Side-chain swaps in a minibinder against an archaeal DUF559 protein

The binder covers a mostly helical surface on its target, a DUF559 domain-containing protein from Archaea. Leucines, an isoleucine and a phenylalanine lie there among small polar residues and charged side chains. All structures and binding outcomes here come from computation, and none has been measured.

Target sequence: MLTEKQEKTRAKKLFKKLYGKKAPHYKVLKKEHPVLFKAIMKHWNGYRAFLRSIKVEPPKPTPREKAFIEFSSRCAKRYYENGEWSTFEKEMKTLIDKICLDLGLTYIHNYKYPSMKGKGYYKFDFYFFLGSKELKARIECDGVFHRIGNTAERDKAIDDYLRSKGIETLRITIKDDPNKYAIKILAFLLKRIGDASEMATRRNRGFKKALRQKAS

Starting binder, 71 residues: MKEKEFKKVYKRFKKSLKKLQKILDEIDKRLDKAGGEEAAFDVWAEYSDELDKALKELKKILKKLMKLLEE

Structure prediction before any mutation:
Amino acid sequence: MLTEKQEKTRAKKLFKKLYGKKAPHYKVLKKEHPVLFKAIMKHWNGYRAFLRSIKVEPPKPTPREKAFIEFSSRCAKRYYENGEWSTFEKEMKTLIDKICLDLGLTYIHNYKYPSMKGKGYYKFDFYFFLGSKELKARIECDGVFHRIGNTAERDKAIDDYLRSKGIETLRITIKDDPNKYAIKILAFLLKRIGDASEMATRRNRGFKKALRQKAS
Amino acid sequence: MKEKEFKKVYKRFKKSLKKLQKILDEIDKRLDKAGGEEAAFDVWAEYSDELDKALKELKKILKKLMKLLEE
């Protein structure tokens, strides 16, 4: 049985043997070498990430792909800059509103948070509060256009940075099972309520200890 | 997941969470009126036991609820 590292090495070697540095379109790869294609998708976050790992230029986009990318970028930029709701965000808003009403939570849509570079802001789709207090929880709804401007590596870097600030992220994608959105959202928010209450417990224990020390 | 048990535990959780929120809101109102660090300390001391009890109750119920969600 091969390790993950051995499977990755085998996939890289076979790809270079078949194509060298002239990468095919992903549909060609999938059709001609489906086993290799599956291995690439299993071990990398997409075909482009694989090509980067072996320093191979991706194939030029077709005219249709280029037009779609340009259109999708304009739409995403317009929604982001104008504070508009994407179609997917609107669908998730319905679920989130019900859960928030139930739990007594509120949120801010497009919450501005300073970027890790210190210039500009991230805009969180949903950032949650329990009363006036930050729950330090965000939900990101990754719709059809998400991958046009955002690589998985960039997403991870942002999520890791925010985690270092105590902010946890749930990413919900349009590719997720639609029957599980509500459960994912509920479980995430319940966990964050639990984490906040545990921190409050620790603070209160520390305060009680200080009271006993002051009295003695 | 047993839907009937989940609904029962979830109802208990919502009541417990609302109780905790009321305690925190009352503390906040008292802290807004406090005239300094000594008065703020006294407010926290007054609520410390009630707050601890509410937090323990919430944690217990939440643990049950999360287990039911995993099933």

The binder's first helix lies against target Asp102 and Leu103, while its second runs along the target from Ala187 to Lys214. Each variant is made from the baseline, the best design so far, and compared with it.

Problem. Binder Leu17, in the first helix, rests against target Leu103 and Ile193. What does p.Leu17Ile do?

Solution. Computed binding goes down sharply, and the baseline stays. The binder sits differently, with Ile17 only grazing target Leu190. Isoleucine branches closer to the backbone than leucine, so this spot probably depends on shape as well as hydrophobicity.

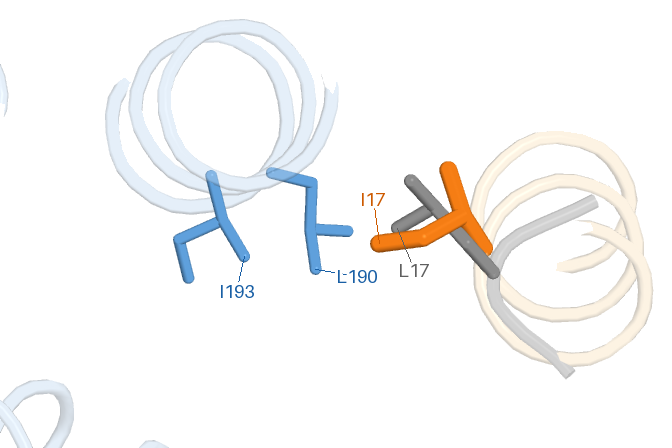
The swap p.Leu17Ile near target Leu190 and Ile193, with the old binder laid onto the new pose, the old side chain gray, the new one orange and target residues blue. Dashes in these pictures mark polar contacts in a single prediction; the text follows the consensus of the predictions, so the two can differ.

Problem. In the second helix, binder Phe41 contacts target Phe207, Leu211 and Lys214. What follows when p.Phe41Tyr adds a hydroxyl to its ring?

Solution. The swap is expected to reduce affinity greatly and is dropped. The variant cannot be placed reliably on the target, so there are no contacts to explain the loss.

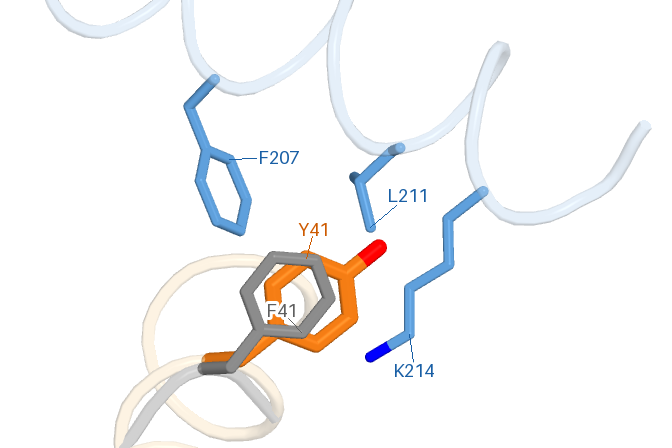
The p.Phe41Tyr variant laid onto the baseline's pose, with target Phe207, Leu211 and Lys214.

Problem. Midway along the second helix, binder Leu55 covers target Ser197, Ala200 and Thr201. How does p.Leu55Ser fare among these small residues?

Solution. Computed binding falls steeply, so leucine stays. Ser55 only brushes target Ser197 and Thr201. Small target side chains leave room that the binder probably needs to fill, and serine, though polar like them, seems too short.

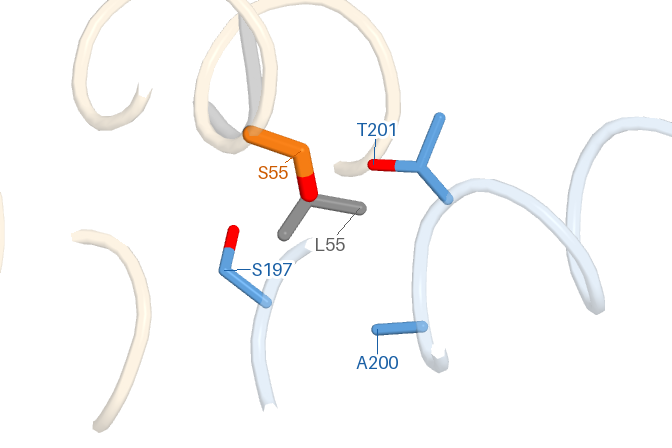
The swap p.Leu55Ser beside target Ser197, Ala200 and Thr201.

Problem. Binder Trp44, in the second helix, leans on target Phe207. What happens when p.Trp44Arg trades its rings for a long, charged side chain?

Solution. This swap is expected to enhance affinity, and it enters the baseline. Arg44 still lies against target Phe207, while binder Ser48 loses a hydrogen bond to target Asn204 but keeps its backbone one. Arginine can rest on an aromatic ring with its charge open to water, which may suit this spot, although the contacts alone do not explain the gain.

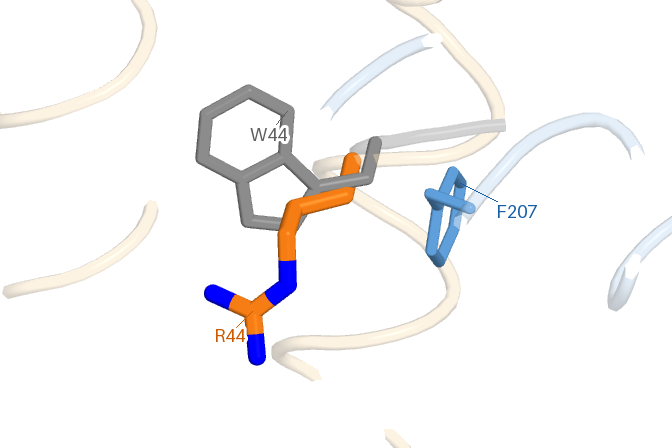
The swap p.Trp44Arg beside target Phe207.

Problem. Binder Asp28, in the first helix, forms a salt bridge with target Lys133. What is the effect of p.Asp28Ser?

Solution. Computed binding goes far down, and aspartate is retained. No dependable bound arrangement emerges. Serine cannot supply the negative charge, so the salt bridge may help to position this baseline.

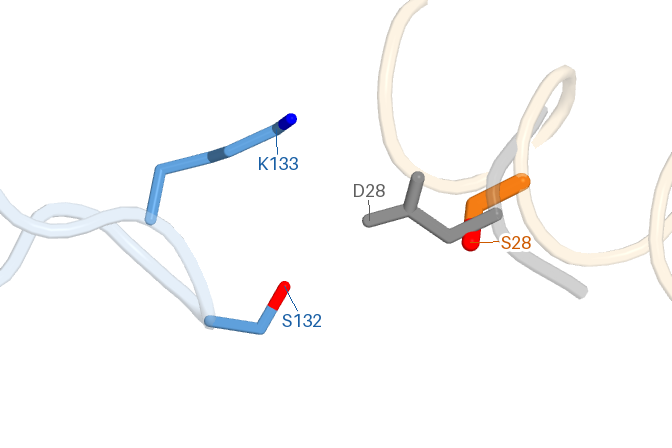
The swap p.Asp28Ser with target Ser132 and Lys133.

Problem. In the second helix, binder Ser48 touches target Phe207 and Lys208 and has a backbone hydrogen bond to Asn204. What comes of removing its hydroxyl with p.Ser48Ala?

Solution. Computed binding goes up, and Ala48 joins Arg44 in the baseline. Alanine keeps the same contacts, including the backbone hydrogen bond. It favors a helix more than serine does and has no hydroxyl to strip of water beside the target's ring, and either property could account for the gain.

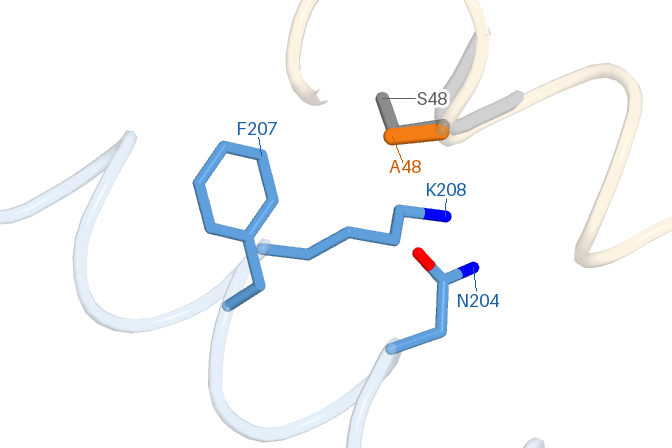
The swap p.Ser48Ala with target Asn204, Phe207 and Lys208, the old binder laid onto the new pose.

Problem. Further along that helix, binder Leu58 skims target Ile193 and Ser197, and binder Leu62 sits against target Leu190. What do p.Leu58Met and p.Leu62Ile do together?

Solution. The pair is expected to reduce affinity substantially, and neither swap is kept. Met58 grazes target Ser197, while Ile62 shifts to Ile193 and Gly194. Binder Phe6 gains contact with target Leu186, but binder Leu17, Gln21 and Met66 lose their packing against target Ile193, Leu130 and Leu190, respectively. This disturbance across both helices may explain the loss, which cannot be assigned to either swap alone.

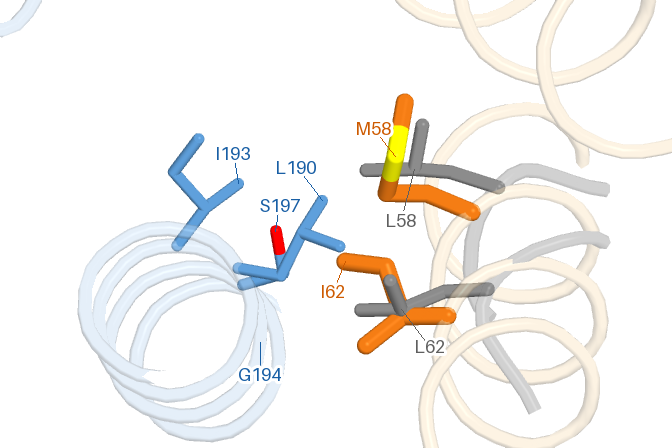
The swaps p.Leu58Met and p.Leu62Ile with target Leu190, Ile193, Gly194 and Ser197.

Problem. Binder Arg44 meets target Phe207, and binder Leu62 meets target Leu190. How does a variant with p.Arg44Ile and p.Leu62Val compare?

Solution. Computed binding drops a long way, leaving the baseline as it is. The binder's placement is too uncertain to read contacts from. Both new side chains branch next to the backbone, which helices tend to disfavor, but either or both could be responsible.

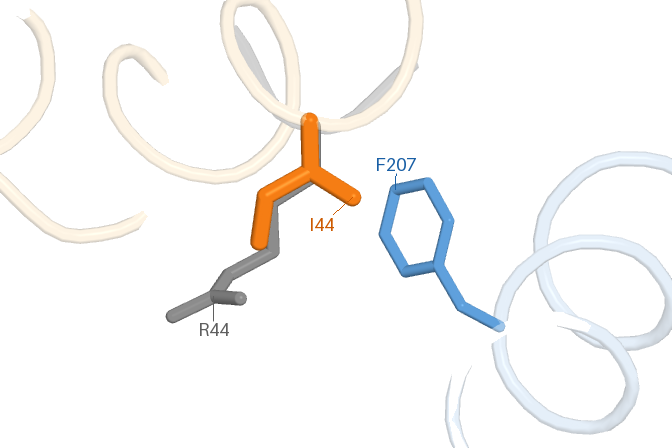
The swap p.Arg44Ile near target Phe207, with the variant laid onto the baseline's pose.

Problem. Binder Leu62 contacts target Leu190, and binder Leu69, near the end of the second helix, contacts target Ala187. What results from p.Leu62His with p.Leu69Ile?

Solution. Together they are expected to enhance affinity, and both are carried forward. His62 lies against target Leu190 and Gly194 and hydrogen bonds to the backbone of Leu190. Ile69 stays on target Ala187, and binder Met66 gains contact with target Lys191. Glycine leaves the nearby backbone accessible, which plausibly suits a flat ring able to hydrogen bond, though neither swap is tested alone.

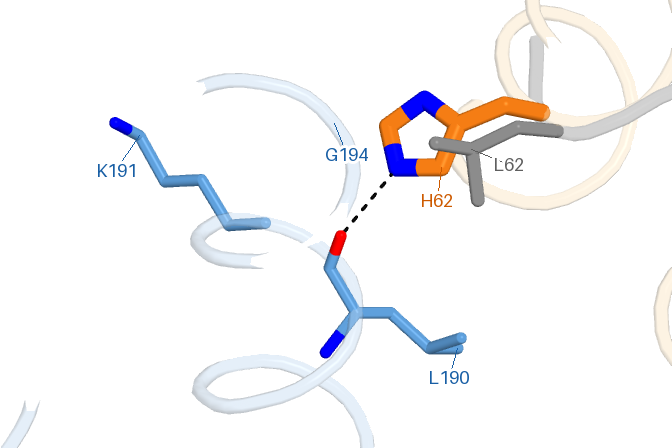
The swap p.Leu62His with target Leu190, Lys191 and Gly194.

Problem. Binder Arg12, in the first helix, has no lasting contact with the target. What does reversing its charge with p.Arg12Glu do?

Solution. Computed binding is about level, and the baseline keeps arginine. Glu12 makes no consistent contact either, so charge at this position probably matters little to the interface.

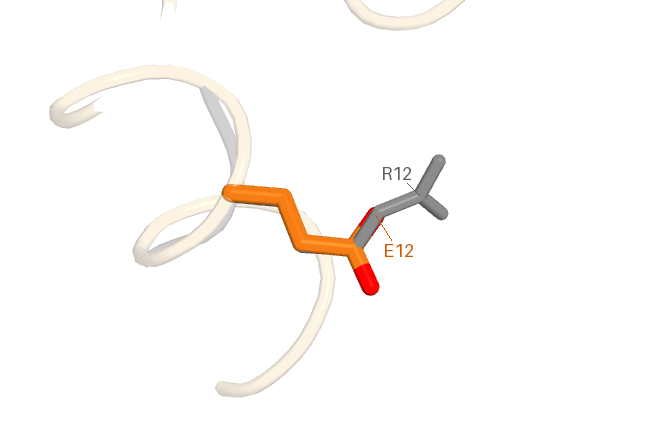
The swap p.Arg12Glu, with no target residue near enough to draw.

Problem. Binder Phe41 still touches target Phe207, Leu211 and Lys214. What does p.Phe41Tyr do in the present baseline?

Solution. This time predicted affinity is essentially unchanged, and phenylalanine stays. Tyr41 holds on to target Phe207 and Leu211 but not Lys214. The same swap costs the starting design heavily, so its effect seems to depend on the rest of the binder. Perhaps the swaps adopted since then make the interface more tolerant.

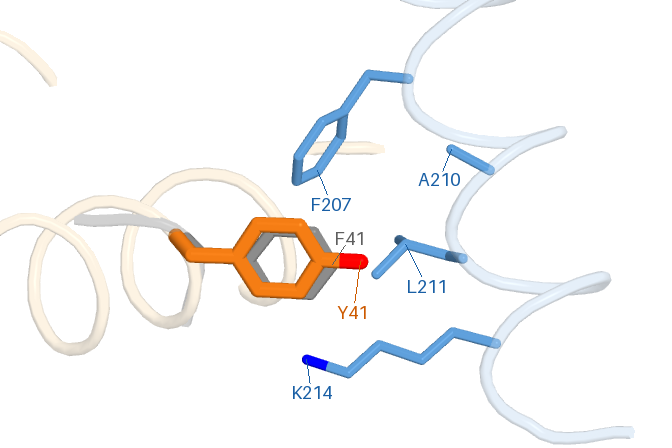
The swap p.Phe41Tyr with target Phe207, Ala210, Leu211 and Lys214.

Problem. Late in the second helix, binder Leu65 presses on target Leu190. What follows from shortening it with p.Leu65Val?

Solution. Computed binding hardly moves, and the swap is not adopted. Val65 only just reaches target Leu190, while binder Ile69 picks up target Leu186. The new contact may offset the diminished one.

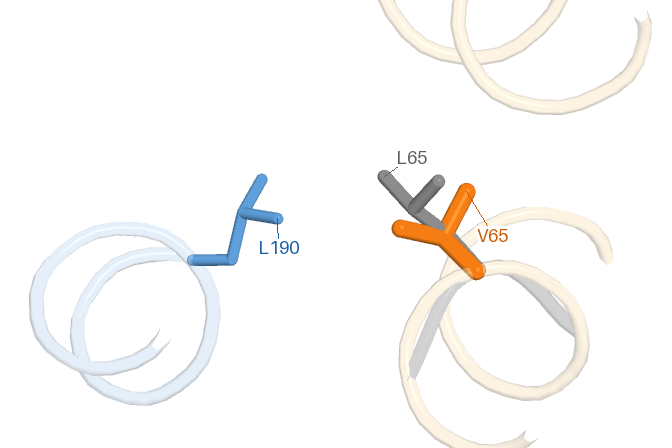
The swap p.Leu65Val beside target Leu190.

Problem. Binder Lys59, in the second helix, makes a salt bridge with target Glu198. How does the uncharged replacement p.Lys59Met fare?

Solution. Affinity is expected to stay about the same, so lysine remains. Met59 gives up the salt bridge and settles against target Gly194 and Ser197. Packing apparently serves about as well as charge pairing here.

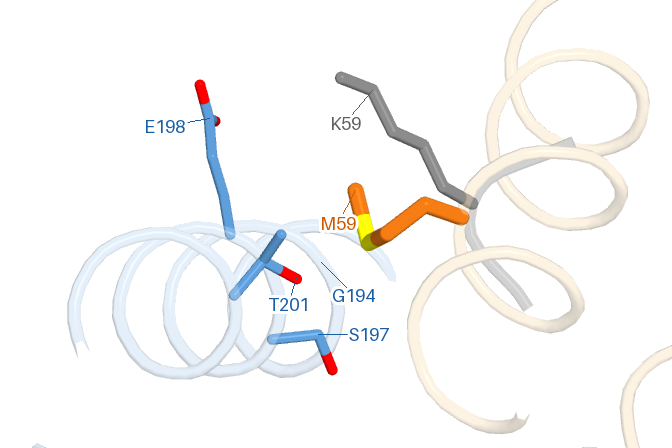
The swap p.Lys59Met with target Gly194, Ser197, Glu198 and Thr201.

Problem. Binder Met66, late in the same helix, lies across target Leu190 and Lys191. What happens with p.Met66Tyr?

Solution. Computed binding goes down markedly, and methionine is kept. Tyr66 retains target Lys191 but loses Leu190. A rigid ring probably cannot follow this surface as flexible methionine does.

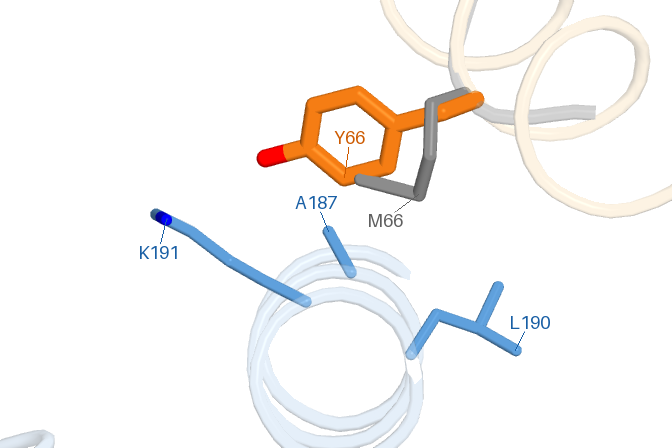
The swap p.Met66Tyr with target Ala187, Leu190 and Lys191.

Problem. Binder Leu58, within the second helix, now makes only a glancing contact with target Ser197. What does p.Leu58Pro do?

Solution. It is expected to reduce affinity greatly, and the baseline stands. Pro58 has no persistent target contact, binder Phe41 loses target Lys214, and binder Leu65 loses target Leu190. Proline lacks the backbone amide hydrogen that a helix uses, and losses so far apart suggest that the helix is distorted.

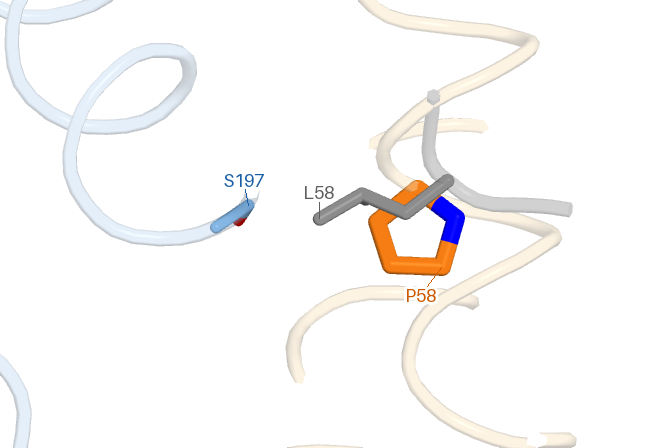
The swap p.Leu58Pro near target Ser197.

The best design overall carries p.Trp44Arg, p.Ser48Ala, p.Leu62His and p.Leu69Ile. Its computed binding is far above that of the starting design, and its interface is predicted with confidence.

Final binder sequence: MKEKEFKKVYKRFKKSLKKLQKILDEIDKRLDKAGGEEAAFDVRAEYADELDKALKELKKIHKKLMKLIEE

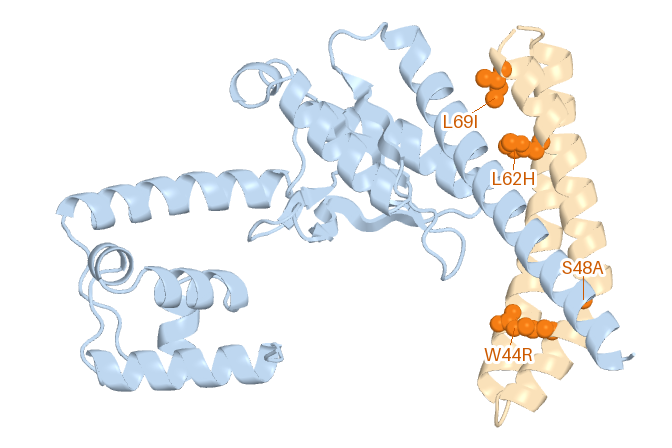
The whole final complex, with the target pale blue, the binder pale orange and the side chains that differ from the start as orange spheres.

What, then, does this target want from a binder? The predictions favor two helices that cover both of its hydrophobic patches. Around target Leu103, Leu190 and Ile193, they prefer leucine to isoleucine at binder position 17 and flexible methionine to tyrosine at 66. They also favor a hydrogen-bonding histidine at 62 together with isoleucine at 69. Around target Phe207, they favor arginine at binder position 44, a small alanine at 48 and phenylalanine at 41, where tyrosine is tolerated only in the later baseline. Between the patches, position 55 appears to need the nonpolar bulk of leucine.

Binder Tyr10, Phe13, Lys14 and Gln21 hold the region from target Asp102 to Gly104, and binder Asp49 and Asp52 pair with target Lys208, though no variant tests them. Binder Asp28 looks worth keeping, even though its salt bridge is not among the final contacts, while positions 12, 59 and 65 accept the swaps tried. The predictions argue against serine at 28 or 55, proline within the second helix, and the paired swaps that put isoleucine or valine at 62.